# Designing an antibody against IsiD

A phenylalanine sits near the end of the cyanobacterial protein IsiD, an aromatic ring in an otherwise largely acidic tail. It belongs to the site addressed here by an antibody Fv, made of a heavy chain (HC) and a light chain (LC). All complexes are computer models, and every binding outcome is a prediction drawn from them, not a measurement.

Target: MTASITPERLAAFDEAMAAELARRLEEDDYPSPFDGLTDWHLMRALAIHRPELARPYVHLVDQEPFDED

Starting design: VH: EVKLVESEGGLVQPGSSMKFSCTASGFTFSYNWMAWVRQVPGKGLEWVANITLKGKKTDYLDSLKSRFIISRDNAKNILYLQMSSLKSEDTATYYCARVGKFRGIDYWGQGTTLTVSS VL: DIVMTQSQKFMSTSVGDRVSVTCKASQNAGKFLAWYQQKPGQSPKALIYSASKRASGVPDRFTGSGSGTDFTLTINNVQSEDLAYFCQQKDSRRLTFGGGTKLEIK

In silico complex, binder last:
């Protein structure tokens, strides 16, 4: 079961965690596309709720959105 | 407008090498995964290789892995395919392609034809 | 790798018909499936992405459906021209195409 994106989870992010998330998305470093989509949604949530952390990485989630809802 | 323009194709002998380039414009090249796809005339499409944003990861069709090298120059907005030890079965039209993260290929070049014949 | 199977290589039809092109994945592909149209002598053109979403400029007579392993492209009001349709899956960084289905318009 995929973990929920909660305010607590977003608040726990720091710069190193955001950079590792970005690395996985950039390199498509996943065993399946379902795992990649999960990280995509997490980065998008960071771009909305923690923009200071996501700002260097918004190009990974805003140019070709997969799931507009 | 997005454009992907492959370099001129050719007729080569078996065992030869060939390098295709693909010049990209109309989008931020360095933010996009890229691929090569080929097609034998009248036949289906075959993925050849892809490359991530900064070129750190590449993947190939297993049968081509030892002979084909995909690369990119993000300063010049050019995608490359280096092909060596060419065989008659490599005869095809080669397409430069932009790959979305989850959408598959969202833009195709016009294609360039390689003919490998004695 | 996921194998993509289009069991019908050729389908005969007429202008104005409704046609369904099928594609089967060997493993669960979720909604990670695209459809491409190719006219003779031309490069492929994106038609459907994410199983059911139309690419920009694609008329609504093209409809994609399915998830998991069974996918369908429905073409309403078939128009003249020999056209080929290919499904495609992206699994991590690798791409796999179906063998293609060619419509033969009588």
């Amino acid at each position: 079961m995929t973990a929920s994106i909660t305010p607590e989870r977003l608040a726990a992010f720091d710069e190193a965690m955001a950079a590792e998330l970005a690395r996985r998305l950039e390199e498509d470093d996943y065993p399946s596309p379902f795992d990649g989509l999960t990280d995509w949604h997490l980065m998008r949530a960071l771009a909305i709720h923690r923009p200071e952390l996501a700002r260097p990485y918004v190009h990974l989630v805003d140019q070709e959105p997969f799931d507009e809802d | 407008e997005v454009k992907l323009v492959e370099s001129e194709g050719g007729l080569v002998q078996p065992g030869s090498s060939m390098k295709f380039s693909c010049t990209a414009s109309g989008f931020t090249f360095s933010y996009n995964w890229m691929a090569w796809v080929r097609q034998v005339p009248g036949k289906g499409l075959e993925w050849v290789a892809n490359i991530t944003l900064k070129g750190k990861k590449t993947d190939y069709l297993d049968s081509l892995k030892s002979r084909f090298i995909i690369s990119r120059d993000n300063a010049k907005n050019i995608l490359y395919l280096q092909m060596s030890s060419l065989k008659s079965e490599d005869t095809a039209t080669y397409y430069c392609a932009r790959v979305g993260k989850f959408r598959g290929i969202d833009y195709w070049g016009q294609g360039t034809t390689l003919t490998v014949s004695s | 790798d996921i194998v993509m199977t289009q069991s019908q290589k050729f389908m005969s039809t007429s202008v104005g018909d409704r046609v369904s092109v099928t594609c089967k994945a060997s493993q669960n592909a979720g909604k990670f499936l695209a459809w491409y149209q190719q006219k003779p002598g031309q490069s492929p053109k994106a038609l459907i992405y994410s199983a059911s979403k139309r690419a920009s400029g694609v008329p609504d007579r093209f409809t994609g459906s399915g998830s998991g392993t069974d996918f369908t492209l429905t073409i309403n009001n078939v128009q003249s021209e020999d056209l080929a349709y290919f499904c495609q899956q992206k699994d991590s960084r690798r791409l796999t195409f179906g063998g293609g289905t060619k419509l033969e318009i009588k």

Numbering is sequential along each chain. Binder residues are marked HC or LC, and unmarked residues are the target's. Each variant is built on the working design, the best so far, and compared with it.

## Variant 1

Q: How does binding shift, if at all, with HC aspartate 106 to asparagine, LC glycine 30 to asparagine and LC serine 92 to glycine?

A: The prediction shifts downward. HC Asn106 removes a negative charge near Glu64, which should help, but neither new asparagine makes a lasting contact. LC Gly92 gives up the serine's hydrogen bond to the Tyr30 backbone, and HC Lys101 leaves Leu60. These losses may outweigh the relief from repulsion. The starting design stays.

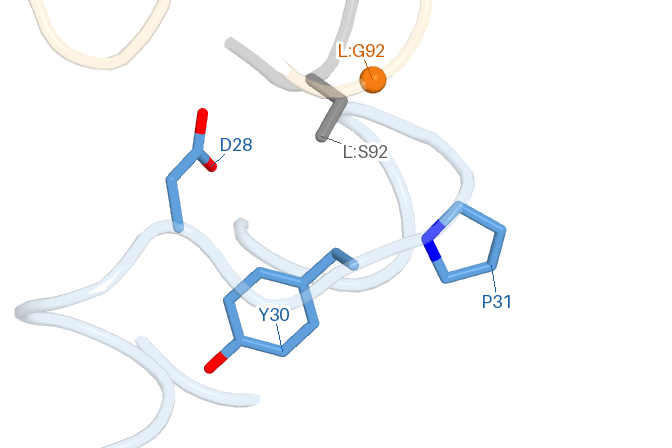
LC serine 92 to glycine beside Asp28, Tyr30 and Pro31, with the old side chain gray, the new one orange and target residues blue. Dashes in these pictures mark polar contacts in a single prediction; only those that persist from model to model count as bonds in the text.

## Variant 2

Q: Would HC tyrosine 31 to leucine, HC glycine 100 to histidine and HC phenylalanine 102 to tyrosine make the design bind less well?

A: Yes, far less well by prediction, with no reliable placement on the target. In the working design, HC Tyr31 rests against His59, and HC Phe102 in CDR-H3 nestles among Gly36, Leu37, Trp40 and Phe66. A hydroxyl may suit that hydrophobic patch poorly, or histidine may distort the loop where glycine allowed flexibility.

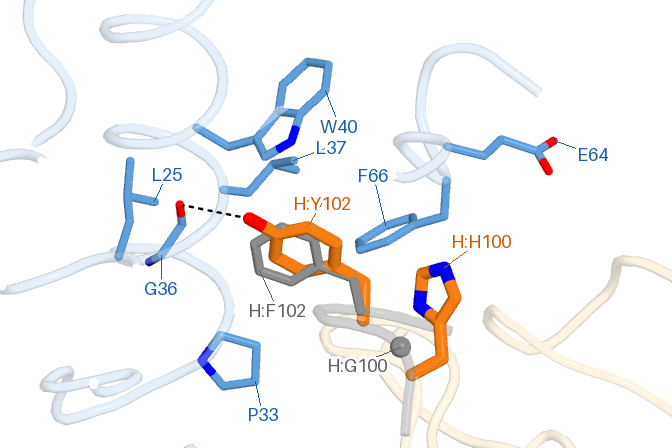
HC phenylalanine 102 to tyrosine and HC glycine 100 to histidine, with Leu25, Leu37, Trp40 and Phe66.

## Variant 3

Q: How does a variant with HC phenylalanine 102 to leucine and LC serine 50 to arginine fare?

A: It fares far worse in the model and finds no dependable binding position. Both original residues touch Phe66. Leucine is hydrophobic but lacks the ring's broad face, while arginine brings bulk and charge to a small CDR-L2 position. Either could disturb the fit.

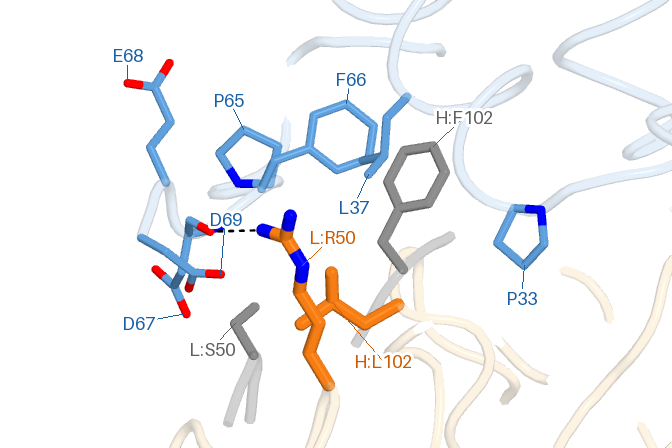
HC phenylalanine 102 to leucine and LC serine 50 to arginine, with Leu37, Phe66, Asp67 and Asp69.

## Variant 4

Q: Would skipping the variant with HC phenylalanine 102 to leucine, LC glycine 30 to aspartate and LC phenylalanine 32 to glycine mean missing a better binder?

A: No, predicted binding declines steeply, and the complex is left uncertain. LC Phe32 in CDR-L1 normally covers Pro33, Phe34, Leu37 and Phe66, adjoining the surface under HC Phe102. Removing both rings probably strips out much of the hydrophobic contact, while LC Asp30 adds negative charge against an acidic target.

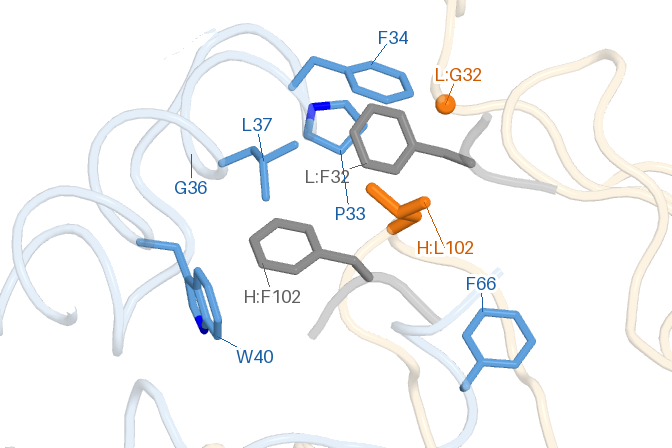
HC phenylalanine 102 to leucine and LC phenylalanine 32 to glycine, with Pro33, Phe34, Leu37, Trp40 and Phe66.

## Variant 5

Q: Where does a variant with HC leucine 53 to isoleucine, HC phenylalanine 102 to isoleucine and LC serine 92 to lysine rank?

A: Far below the working design in predicted binding, without a trustworthy arrangement. The substitutions affect the contact of HC Leu53 with Glu26, the hydrophobic patch and the serine's bond to Tyr30. Branched isoleucine may fill the ring's space poorly, though its effect is not isolated.

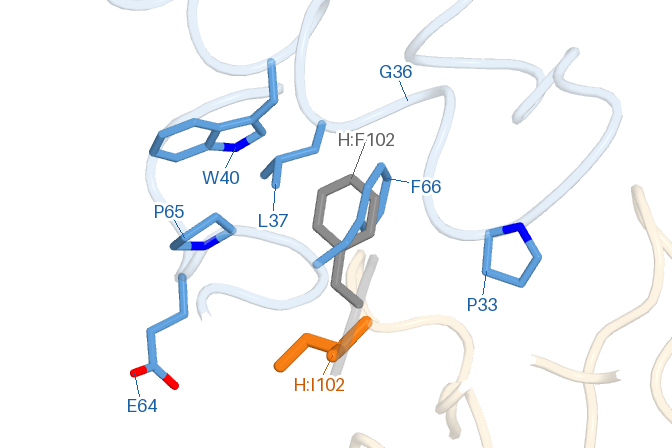
HC phenylalanine 102 to isoleucine, with Gly36, Leu37, Trp40 and Phe66.

## Variant 6

Q: Suppose HC threonine 52 to isoleucine and HC lysine 57 to tryptophan were present. Would this be a poorer binder?

A: Yes, a much poorer one is expected, and the model cannot settle its position. Both original CDR-H2 residues lie against Glu27. HC Lys57 also forms salt bridges with Glu27 and Asp29, despite the like charge of Arg23 nearby. Tryptophan cannot replace those bridges, and the added bulk at either position may crowd the interface.

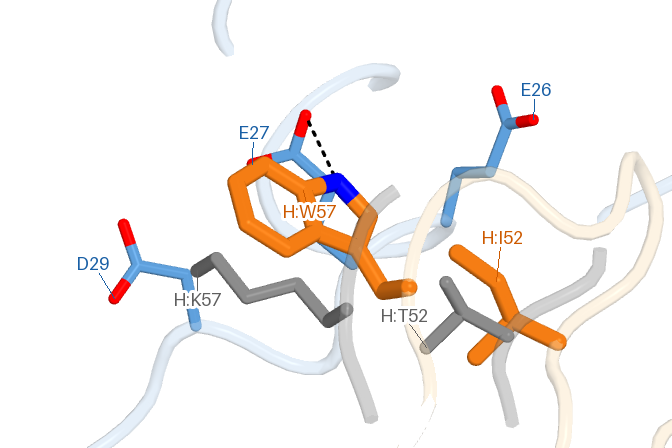
HC lysine 57 to tryptophan and HC threonine 52 to isoleucine, with Glu26, Glu27 and Asp29.

## Variant 7

Q: Which way does binding move with HC threonine 28 to leucine and HC lysine 57 to aspartate?

A: Sharply downward in the prediction, with no convincing complex. HC Thr28 has no stable contact to lose, so the charge reversal is the likelier cause. Aspartate might suit Arg23, but it would face repulsion from Glu27 and Asp29.

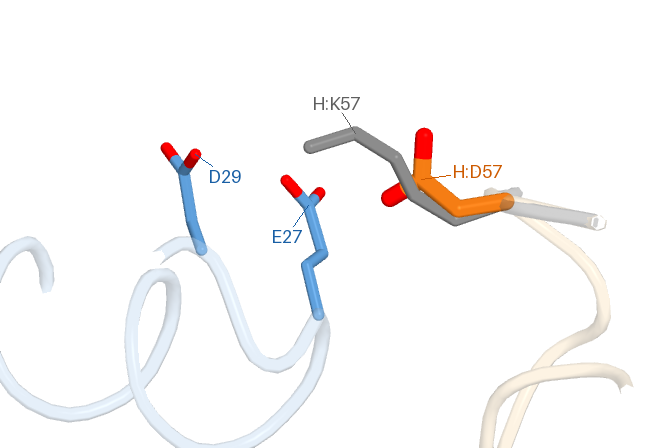
HC lysine 57 to aspartate near Glu27 and Asp29, with the variant laid onto the earlier design's pose.

## Variant 8

Q: Would HC threonine 28 to glutamine, HC threonine 52 to arginine and LC arginine 93 to valine weaken binding?

A: Yes, greatly according to the model, which cannot place the variant securely. LC Arg93 in CDR-L3 lies along Asp28 and hydrogen-bonds to the backbone of Glu27 and Asp28. Valine has neither the reach nor the side-chain donors for this. Arginine at HC 52 complements Glu27 in charge but may be too large.

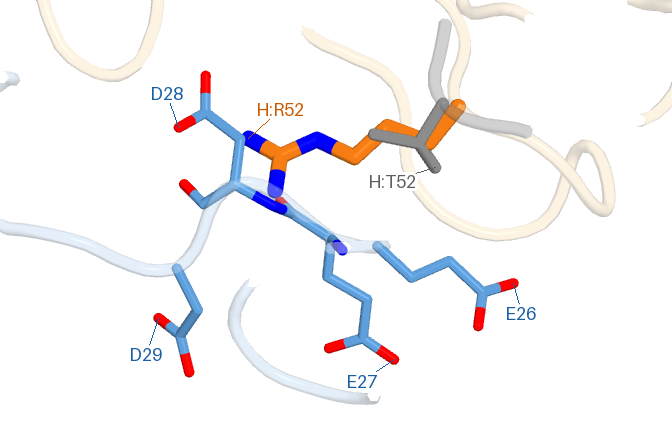
HC threonine 52 to arginine near Glu26, Glu27, Asp28 and Asp29, with the variant laid onto the earlier design's pose.

## Variant 9

Q: How does the design fare with HC phenylalanine 102 to glutamine, LC glutamine 89 to lysine and LC arginine 93 to asparagine?

A: Far worse, as computed, and its position is unresolved. Glutamine offers a polar amide to the hydrophobic patch, and asparagine removes the long, positive side chain beside Asp28. Both are plausible causes. LC Gln89 has no persistent target contact to begin with.

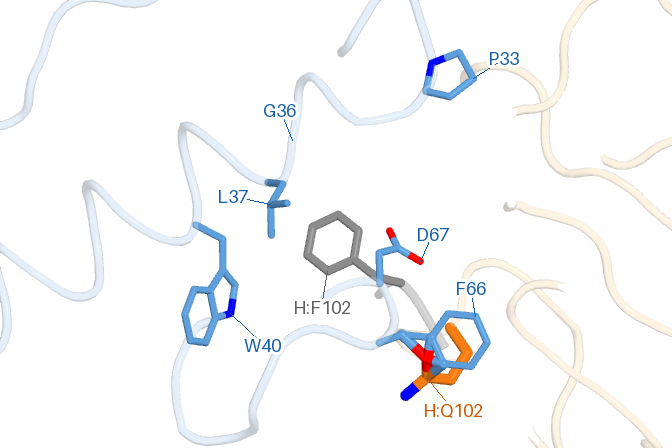
HC phenylalanine 102 to glutamine, with Gly36, Leu37, Trp40 and Phe66.

## Variant 10

Q: Would leaving out the variant with HC lysine 56 to arginine and LC serine 50 to glycine mean missing a better binder?

A: Yes, it is predicted to bind better. HC Lys56 only grazes Glu27, whereas arginine, with its broad charged tip, forms salt bridges with Glu26 and Glu27. LC Gly50 keeps little contact with Phe66, but LC Lys53 gains a salt bridge with Asp69, and HC Lys101 a backbone hydrogen bond with Gln63. Better charge pairing plausibly contributes, though the substitutions are not tested separately. Both enter the working design.

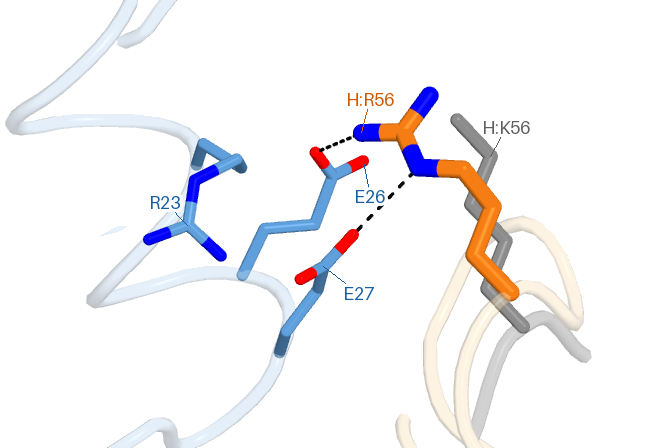
HC lysine 56 to arginine, with Arg23, Glu26 and Glu27.

## Variant 11

Q: How should a variant with LC glycine 30 to tyrosine and LC lysine 90 to histidine be ranked?

A: Far below the working design in the prediction. LC Tyr30 gains contact with Pro33, but LC His90 loses the lysine's salt bridge with Asp28 and merely brushes Phe66. HC Phe102 also leaves Gly36, LC Lys53 loses Asp69, and LC Ser92 loses its bond to Tyr30. Shorter, mostly neutral histidine seems a poor partner for Asp28, although the tyrosine could also displace its neighbours.

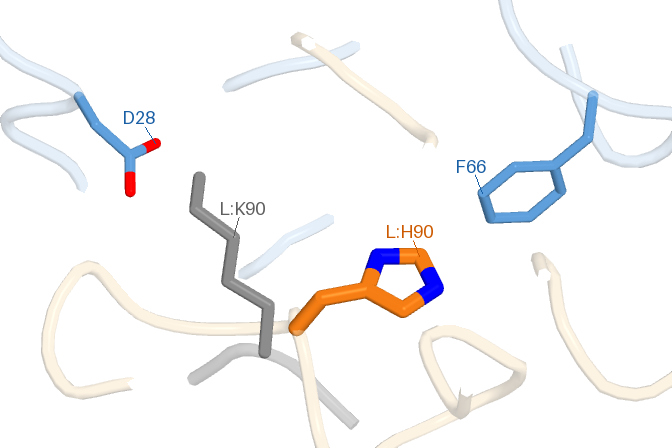
LC lysine 90 to histidine, with Asp28 and Phe66.

## Variant 12

Q: Suppose the design carried HC asparagine 32 to tyrosine, HC tryptophan 33 to phenylalanine and HC lysine 101 to arginine. Would it be a poorer binder?

A: No, a better one is predicted. HC Phe33 stays against Asp28 but gives up the tryptophan's contact and backbone bond with Glu26. HC Arg101 keeps the lysine's hold on Leu25, including a hydrogen bond to its backbone, but drops the bond to Gln63. HC Tyr32 makes no regular contact here. LC Lys53 loses its bridge to Asp69, and LC Arg93 a backbone bond with Asp28. The contacts do not explain the gain. All three substitutions are carried forward.

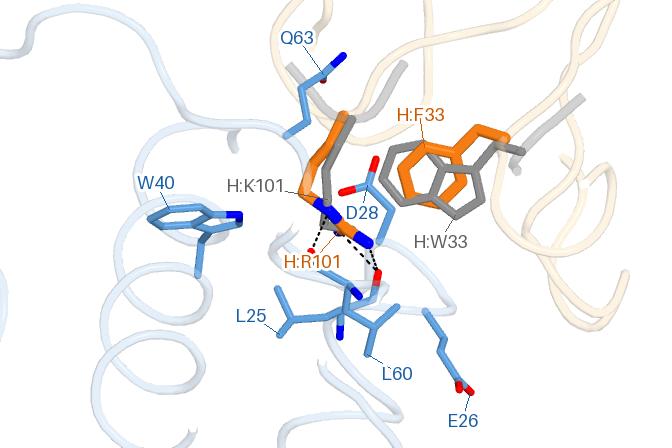
HC lysine 101 to arginine and HC tryptophan 33 to phenylalanine, with Leu25, Glu26, Asp28 and Gln63.

## Variant 13

Q: How does binding shift with HC leucine 53 to glutamine and HC lysine 57 to histidine?

A: It drops heavily in the model, leaving no credible placement. By now HC Leu53 only skims Glu26, His59 and Leu60, while HC Lys57 lies against Glu27. Like tryptophan and aspartate before it, histidine lacks a long, reliably positive side chain, which may be what this position needs.

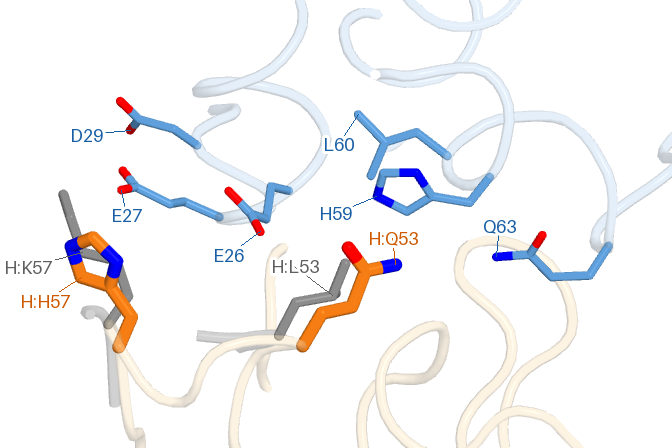
HC leucine 53 to glutamine and HC lysine 57 to histidine, with Glu26, Glu27, Asp29, His59 and Leu60.

## Variant 14

Q: Would a variant with HC phenylalanine 33 to tyrosine and HC arginine 101 to tyrosine bind less well?

A: Yes, it is expected to bind far less well. HC Tyr33 adds hydrogen bonds to the backbone of Leu25, Glu26 and Asp28. HC Tyr101 touches Leu25 and bonds to Asp28, but loses the arginine's bond to the Leu25 backbone. The new contacts do not account for the decline. Lost positive charge, or the cost of burying hydroxyls, may matter more.

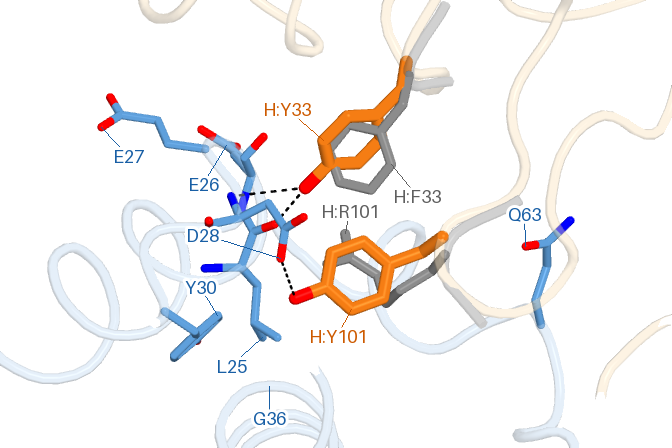
HC arginine 101 to tyrosine and HC phenylalanine 33 to tyrosine, with Leu25, Glu26 and Asp28.

## Variant 15

Q: How does a variant with HC arginine 56 to glycine, HC arginine 101 to methionine and LC serine 92 to asparagine fare?

A: It fares worse by prediction. HC Gly56 hardly reaches Glu27, HC Met101 keeps contact with Leu25 but not the backbone bond, and LC Asn92 loses the bond to Tyr30. Glu26 gains contact with HC Phe33 while losing close contact with HC Lys54. Removing positive charges and hydrogen bonds together probably explains the decline.

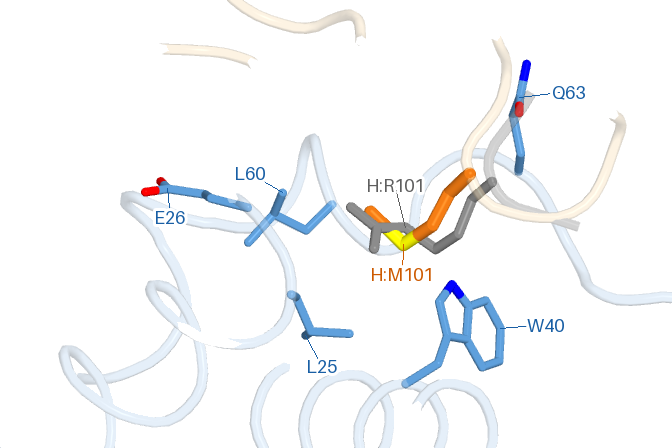
HC arginine 101 to methionine, with Leu25, Glu26, Trp40, Leu60 and Gln63.

## Variant 16

Q: Would passing over HC threonine 52 to valine with LC aspartate 91 to histidine mean missing a better binder?

A: Yes, modelled binding improves. Valine, close to threonine in size, keeps the contact with Glu27. Where LC Asp91 only brushes Pro31, histidine hydrogen-bonds to its backbone and rests against Ser32. LC Ser92 switches its backbone partner from Tyr30 to Pro31, HC Tyr31 gains Gln63, and HC Arg56 loses close packing with Glu27. The new contacts and the removal of an acidic residue may both help. The pair is kept.

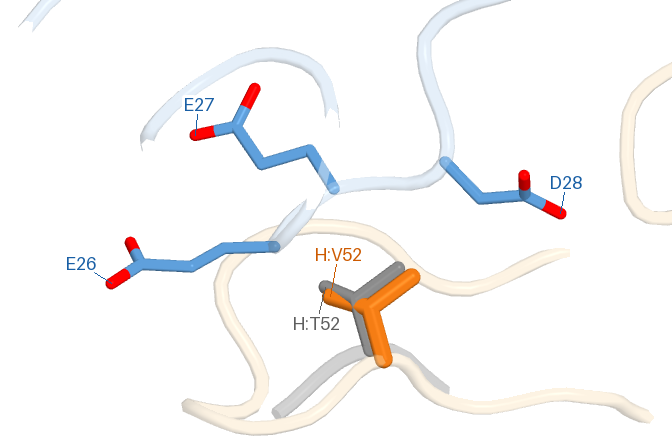
HC threonine 52 to valine, with Glu26, Glu27 and Asp28.

## The resulting design

Variant 16 is the best overall, with a confidently modelled interface and far better predicted binding than the start. It carries HC Tyr32, Phe33, Val52, Arg56 and Arg101, along with LC Gly50 and His91.

Final design: VH: EVKLVESEGGLVQPGSSMKFSCTASGFTFSYYFMAWVRQVPGKGLEWVANIVLKGRKTDYLDSLKSRFIISRDNAKNILYLQMSSLKSEDTATYYCARVGRFRGIDYWGQGTTLTVSS VL: DIVMTQSQKFMSTSVGDRVSVTCKASQNAGKFLAWYQQKPGQSPKALIYGASKRASGVPDRFTGSGSGTDFTLTINNVQSEDLAYFCQQKHSRRLTFGGGTKLEIK

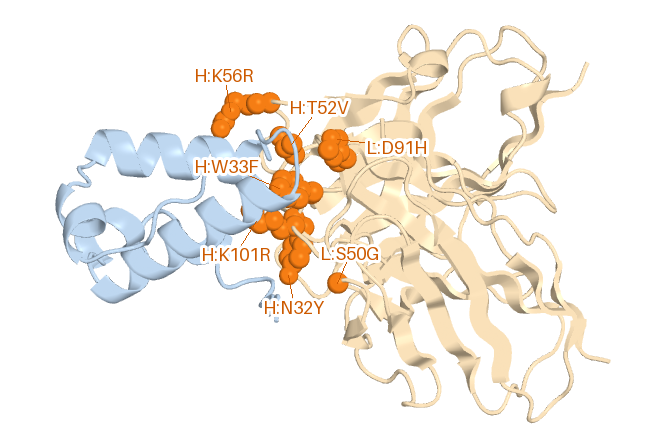
The whole final complex, with the target pale blue, the binder pale orange and side chains that differ from the start as orange spheres.

## What IsiD asks of a binder

The predictions favor aromatic rings on the hydrophobic patch formed by Pro33, Phe34, Gly36, Leu37, Trp40 and Phe66. HC Phe102 and LC Phe32 supply them. Every variant replacing HC Phe102 ranks far lower, although each carries other substitutions too.

They also favor long, positive side chains along the acidic stretch from Glu26 to Asp29. In the final model, HC Lys54 pairs with Glu26, HC Arg56 and Lys57 with Glu27, and LC Lys90 with Asp28, with LC Arg93 bonding to the backbone alongside. Compact HC Val52 and hydroxyl-free HC Phe33 fit against the same stretch.

Hydrogen bonds complete the modelled interface. HC Arg101 reaches the Leu25 backbone, LC His91 and Ser92 the Pro31 backbone, HC Tyr32 reaches Gln63, and CDR-H3 runs along Glu64 and Pro65.

The predictions argue against removing the central rings, neutralizing or reversing those positive charges, and enlarging HC 52. They also suggest caution in judging a substitution by its new hydrogen bonds alone, since a variant can gain them and still rank far lower.